User: Which surface does this antibody Fv cover on the HCP-like protein from Rhizophagus irregularis?

Target: MYTADLGHNKAQYNLALMYKDGEGVEKDYNKTFEFSKRSAEGKYYRGVLQLGICYYEGIGTSVNKQKGYELIQEAKILEKRRTK

Starting Fv: VH: DVQLQESGPSLVKPSQTLSLTCSVTGDSVTSGHWSWIRKFPGNRLEYMGYVAKDGGAVYNPSLKSRISITRDTSKNQYYLDLNSVTTEDTATYYCANIGGSYWGQGTLVTVSA VL: DIVLTQSPATLSVTPGNSVSLSCRASQSIKQLLHWYQQKSHESPRLLIKFADILMSGIPSRFSGSGSGTDFTLSINSVETEDFGMYFCQQVVDDNYTFGGGTKLEIK

The predicted pose of the binder on its target:
Amino acid sequence: MYTADLGHNKAQYNLALMYKDGEGVEKDYNKTFEFSKRSAEGKYYRGVLQLGICYYEGIGTSVNKQKGYELIQEAKILEKRRTK
Amino acid sequence: DVQLQESGPSLVKPSQTLSLTCSVTGDSVTSGHWSWIRKFPGNRLEYMGYVAKDGGAVYNPSLKSRISITRDTSKNQYYLDLNSVTTEDTATYYCANIGGSYWGQGTLVTVSA
Amino acid sequence: DIVLTQSPATLSVTPGNSVSLSCRASQSIKQLLHWYQQKSHESPRLLIKFADILMSGIPSRFSGSGSGTDFTLSINSVETEDFGMYFCQQVVDDNYTFGGGTKLEIK
Repeated sequence: MYTADLGHNKAQYNLALMYKDGEGVEKDYNKTFEFSKRSAEGKYYRGVLQLGICYYEGIGTSVNKQKGYELIQEAKILEKRRTK
Repeated sequence: DVQLQESGPSLVKPSQTLSLTCSVTGDSVTSGHWSWIRKFPGNRLEYMGYVAKDGGAVYNPSLKSRISITRDTSKNQYYLDLNSVTTEDTATYYCANIGGSYWGQGTLVTVSA
Repeated sequence: DIVLTQSPATLSVTPGNSVSLSCRASQSIKQLLHWYQQKSHESPRLLIKFADILMSGIPSRFSGSGSGTDFTLSINSVETEDFGMYFCQQVVDDNYTFGGGTKLEIK
């Protein structure tokens, strides 16, 4: 059961956004990618989405459009399961 | 926050080179992929091309013979050069990031004798 | 070349009614399509990425759907601030072409 870890994965997603936008921290796309990846490993759908976007657009990583698209589709599946 | 600002001439004569500058603040020109897009009279948008974060450029094939997109990392700027312009190149020119979340205000360039 | 055809070219609507705007691709682009709004004297504003992912800060009355060649932008209960141009953009290859646009105007 991963409900107890949801806040951690959401916090990692929020950190990814903070580093992407430079909100309260110096902008750092490598940390954007890293925290998106950690959030995605916990299957938080917004983390999976952000990781997919990182690969598709080359944010903190080399461009990989195939992997990016696959993650974006996975995020949509995860989002639908969350809302039923 | 990321801000983009176009600058350059508002009037260019036919056959000359149109040269525009995009100044980037709040982000590094080496950390992203940066595009030029233009909007013609009649509200049609045309994607012109981009410069990648590694410095390589990719161009719309219809413009490839006369377009150049470059950057200057020390000034945190990137540039559009469009050679041999005609009145059909009259448009509002925008700089934007490749993902489409950040756009400049746009600058109208008129090509007229 | 991937060609995006938007229809109708102009759509007149009374505020409060719902509308759907069409974007058709000349070949399958899966869900690799973005939607933009552009009001008079403003820069384009990103509404939707990847066919159906609503951007943060965009009202929930906007939604996108479609895959392959047929895509729809829906606006549920149009508000006066929604009038303007709408563009689709394919993001499949490195030539990120736009559709011809749909003008949404008050009836």

Advisor: It covers helical residues including Y29, Y56, E57, K65, Y69 and K76, plus loops around K27 and G58. Target residues have no prefix, while H: and L: mark the heavy and light chains, each numbered sequentially. All structures and binding effects here are computed, not measured. Each mutant is compared with the parent, the best design so far.

User: What does H:H33Y do in CDR-H1?

Advisor: The modelled interaction gets stronger, and this mutant becomes the parent. The histidine only grazes E57, G58 and V63, whereas tyrosine rests against G58 and V63 and hydrogen-bonds to the V63 backbone. Its longer reach probably suits this loop. H:I98 also gains contact with E57.

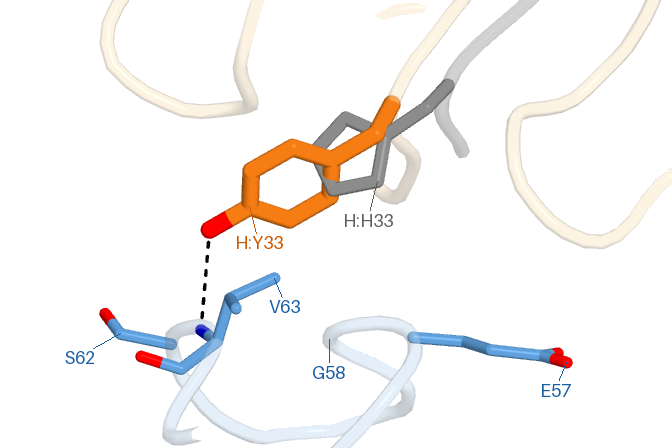
H:H33Y beside E57, G58, S62 and V63, with the old side chain gray, the new one orange and target residues blue. Dashes in these pictures mark polar contacts in a single prediction; some don't hold up in repeat predictions, and the text doesn't count them.

User: And L:L32D in CDR-L1?

Advisor: It is predicted to impair binding severely. Leucine lies against Y56 and Y69, while aspartate pairs with K76 in a different binding pose. A charge seems poorly suited to those aromatic neighbors.

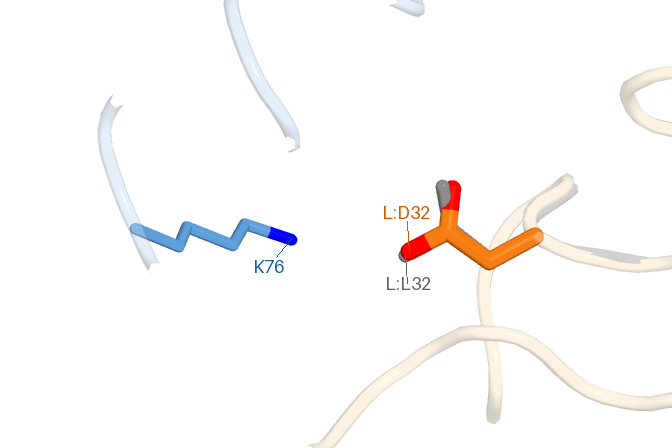
L:L32D with K76, the old binder laid onto the new pose.

User: What about H:I98V+L:Q31L+L:F50Y+L:D52T?

Advisor: The combination is computed to be unfavorable. L:Y50 adds contact with I53 and a hydrogen bond to E57, but H:V98 loses E57. L:L31 trades hydrogen bonds to Q73 and K76 for nonpolar contact, and L:T52 gives up the K76 salt bridge. The polar losses may outweigh the gains.

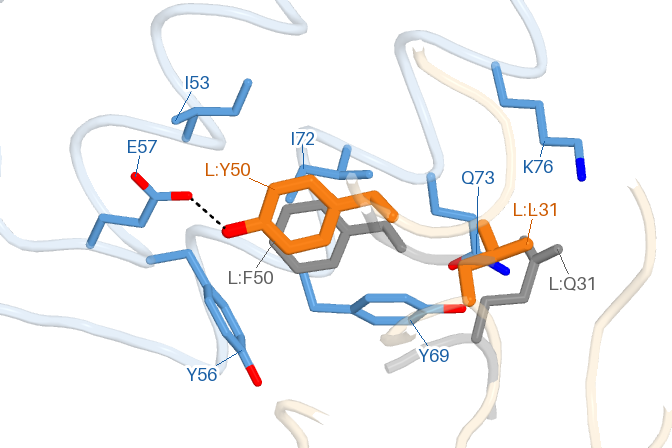
L:F50Y and L:Q31L among I53, Y56, E57, Y69, I72, Q73 and K76.

User: How does H:S31Y+H:K53D+L:K49V+L:V91W fare?

Advisor: It is expected to reduce affinity sharply, with no reliable placement on the target. In the parent, H:K53 donates hydrogen bonds to the G58 and T61 backbone, and framework residue L:K49 pairs with E57. Neither replacement can do the same. Bulky rings might also crowd Y29 beside H:S31 and Y56 beside L:V91, but the causes cannot be separated.

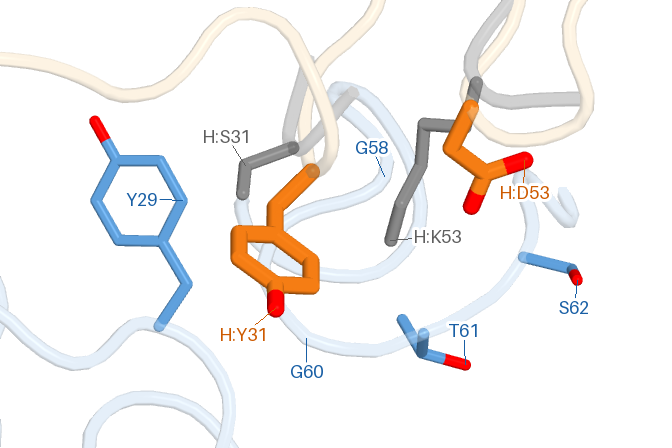
H:K53D and H:S31Y with Y29, G58, G60, T61 and S62.

User: What happens with L:V91G+L:D93A+L:D94E+L:Y96R in CDR-L3?

Advisor: The modelled interaction gets weaker. K65 loses its hydrogen bonds with L:D93 and L:Y96 and its salt bridge with L:D94, and now has a positive arginine nearby, which probably repels it. Glycine keeps the backbone bond to Y56 but loses valine's packing. New bonds from L:H34 to Y56 and L:V92 to K65 apparently fail to compensate.

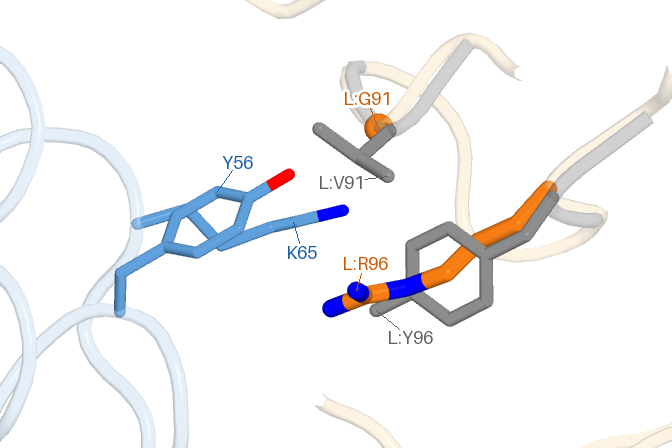
L:V91G and L:Y96R near Y56 and K65.

User: And H:K53S+L:L32Y?

Advisor: This pair is predicted to be highly damaging, leaving the complex unresolved. Serine may be too short to replace lysine's bonds to G58 and T61, and tyrosine may be too large for leucine's place beside Y56 and Y69.

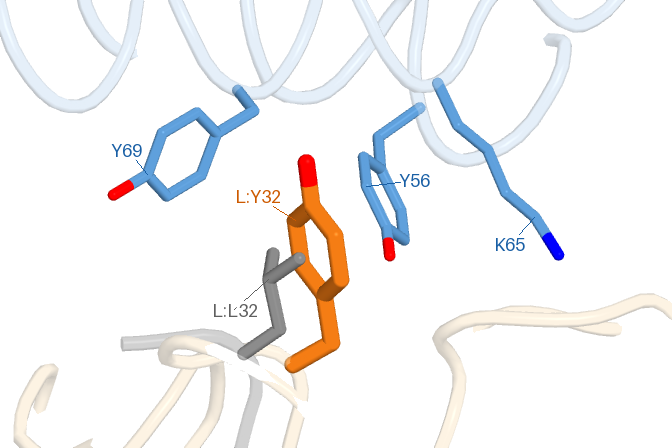
L:L32Y with Y56, K65 and Y69.

User: What does L:L32V+L:D52N do?

Advisor: Predicted binding is badly impaired, and no trustworthy pose emerges. Asparagine removes the CDR-L2 charge that pairs with K76, while valine branches closer to the backbone than leucine and may fit differently against Y56 and Y69. Either could be responsible.

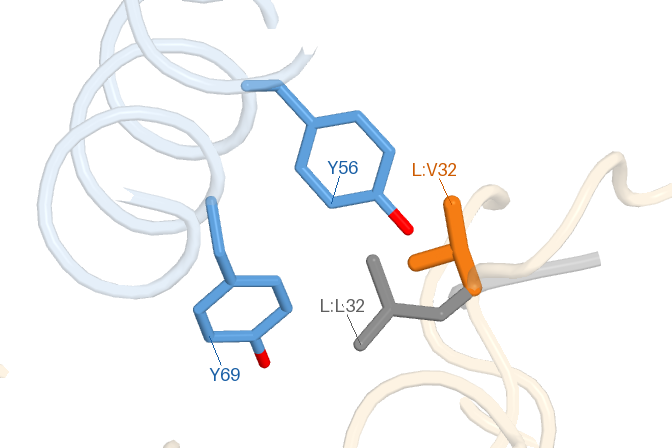
L:L32V beside Y56 and Y69.

User: How about H:G99T+L:Y96F?

Advisor: These are computed to be strongly unfavorable, with the Fv's position left uncertain. Phenylalanine lacks the hydroxyl that bonds to K65. Threonine adds bulk where glycine skims E57, and could also restrict the shape of CDR-H3.

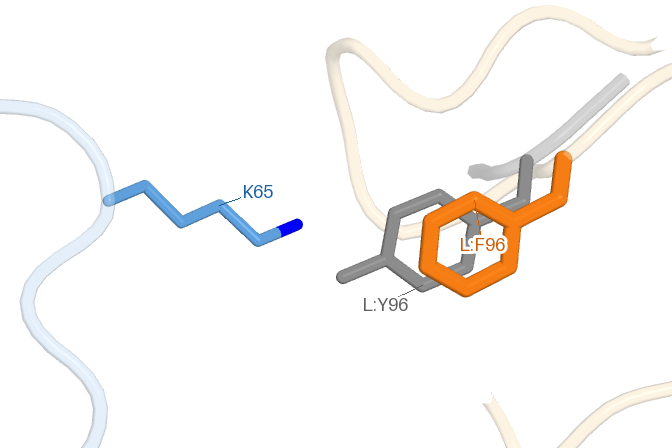
L:Y96F next to K65.

User: And H:V58Y+L:L32A?

Advisor: The pair is expected to enhance affinity, and both substitutions enter the parent. Alanine only brushes Y56 and Y69, but neighboring L:Q31 gains packing and a backbone hydrogen bond with Y69. A smaller side chain may let CDR-L1 settle closer. H:Y58 in CDR-H2, like the valine, makes no persistent contact, though an indirect contribution remains possible.

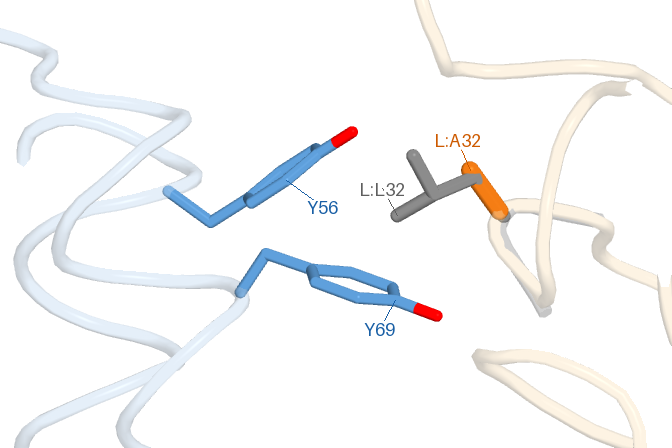
L:L32A beside Y56 and Y69.

User: What comes of H:G32I+H:D54N+H:I98R+L:L33V?

Advisor: The set is predicted to be advantageous and is carried forward. H:I32 meets the Y29 ring, which glycine does not, and H:D27 gains a salt bridge to K27. These gains may offset the loss of H:G26's bond to K27 and H:Y33's bond to V63 and contact with G58. H:R98 touches E57 more lightly than isoleucine, while H:N54 and L:V33 have no lasting target contact. No substitution can be credited alone.

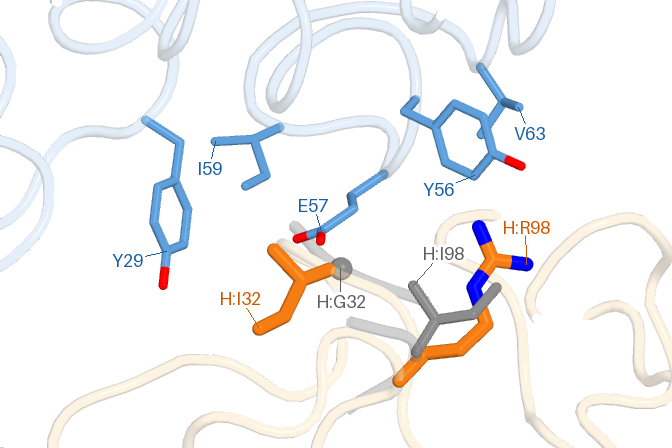
H:I98R and H:G32I with Y29, Y56, E57, I59 and V63.

User: What about H:I32T+H:Y33F+L:F50L+L:V92P?

Advisor: Expected affinity falls steeply, and the binding arrangement is uncertain. Threonine offers Y29 less nonpolar surface, and leucine removes the ring lying against Y56 and I72. H:Y33 loses its hydroxyl near V63, and proline may distort CDR-L3 near Y56 and K65. Any of these could contribute.

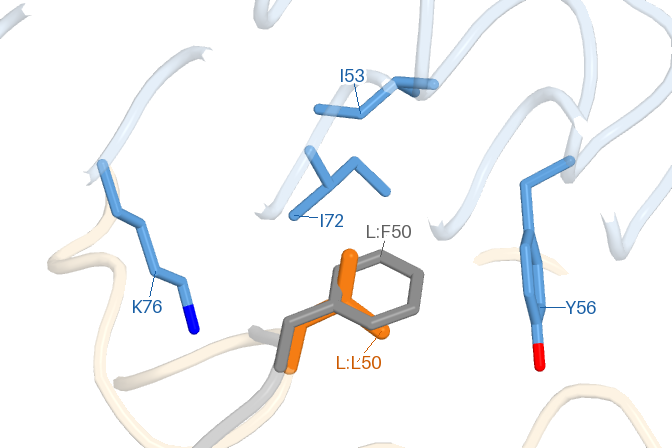
L:F50L with I53, Y56, I72 and K76, the mutant laid onto the parent's pose.

User: How does L:Q31L+L:D52E compare?

Advisor: The modelled interaction weakens. Glutamate keeps the K76 salt bridge, but leucine cannot replace glutamine's hydrogen bonds to Q73 and K76. The backbone bonds from L:Q31 to Y69 and L:F50 to K76 also disappear. The lost polar network is a plausible cause, although the longer acid may contribute.

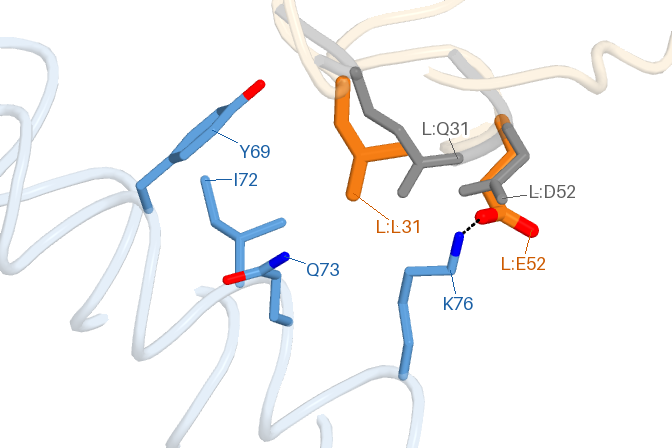
L:Q31L and L:D52E with Y69, I72, Q73 and K76.

User: And H:I32L+L:I53V?

Advisor: These are predicted to be tolerated, with essentially no change, so the parent stays. Leucine still contacts Y29, and valine retains L49 while losing K76. Both sites seem to accept a similar aliphatic side chain.

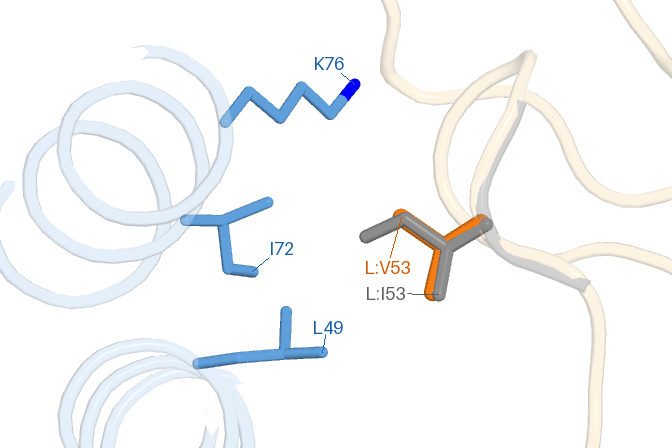
L:I53V near L49, I72 and K76.

User: What does L:D52Y do alone?

Advisor: It is computed to be unfavorable. Tyrosine still lies against K76 but cannot form a salt bridge. L:F50 loses its backbone bond to K76, and L:Q31 loses its hold on Y69. Although L:D94 regains its pairing with K65, the result suggests that packing cannot replace the charge here.

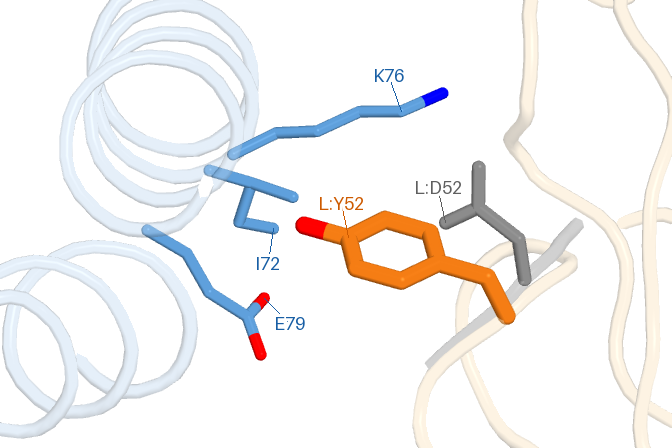
L:D52Y with I72, K76 and E79.

User: What about H:D27E+L:F50R+L:D94I+L:Y96F?

Advisor: The mutant is predicted to be very damaging, and no dependable complex forms. Arginine replaces the ring against Y56 and I72 with a positive charge near K76. K65 loses both a nearby acid and its hydroxyl partner, while glutamate might misalign H:D27's bonds to K27 and Y29. Their individual effects are unknown.

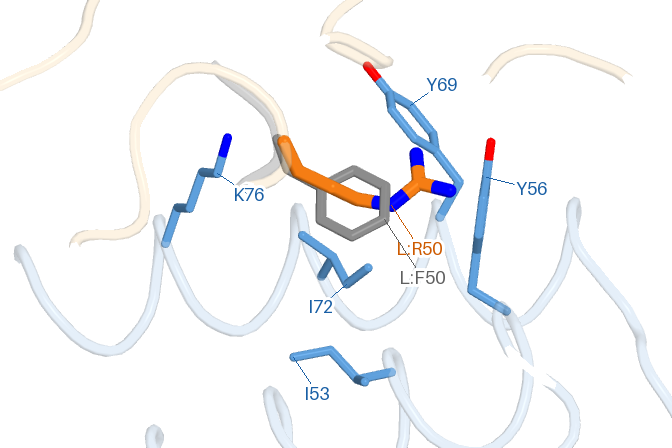
L:F50R with I53, Y56, Y69, I72 and K76, the mutant laid onto the parent's pose.

User: Which design is best overall?

Advisor: It is the one carrying H:G32I+H:H33Y+H:D54N+H:V58Y+H:I98R+L:L32A+L:L33V. Its predicted binding is much stronger than the starting Fv's, and its interface is modelled with confidence.

Final Fv: VH: DVQLQESGPSLVKPSQTLSLTCSVTGDSVTSIYWSWIRKFPGNRLEYMGYVAKNGGAYYNPSLKSRISITRDTSKNQYYLDLNSVTTEDTATYYCANRGGSYWGQGTLVTVSA VL: DIVLTQSPATLSVTPGNSVSLSCRASQSIKQAVHWYQQKSHESPRLLIKFADILMSGIPSRFSGSGSGTDFTLSINSVETEDFGMYFCQQVVDDNYTFGGGTKLEIK

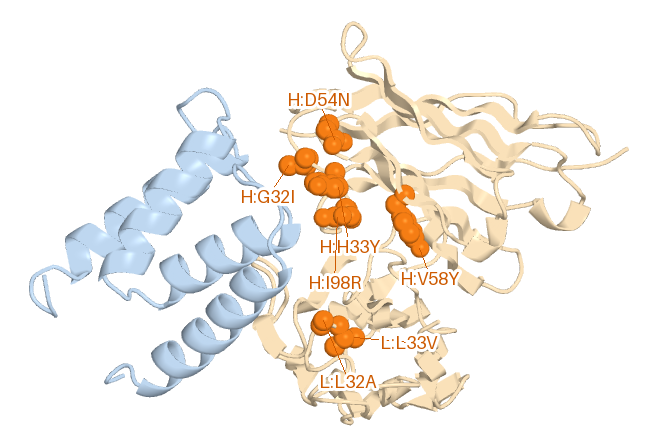
The whole final complex, with the target pale blue, the binder pale orange and side chains that differ from the start as orange spheres.

User: What does this target want from a binder?

Advisor: The predictions favor polar partners for its lysines: an acid at L:D52 for K76, glutamine at L:Q31 for Q73 and K76, the L:Y96 hydroxyl for K65, and H:D27 for K27. The best design also keeps L:K49 opposite E57 and H:K53 at the G58 and T61 backbone.

Around these, they favor tyrosine at H:Y33 against V63, an aromatic ring at L:F50 against Y56 and I72, and aliphatic side chains at H:I32 and L:I53 for Y29 and L49. The small L:A32 appears to suit the space beside Y56 and Y69.

They disfavor aspartate in that space, positive charges near K65 or K76, and trading hydrogen bonds or salt bridges for packing alone. Only H:H33Y, L:L32D and L:D52Y appear as single substitutions, so the other preferences are less certain.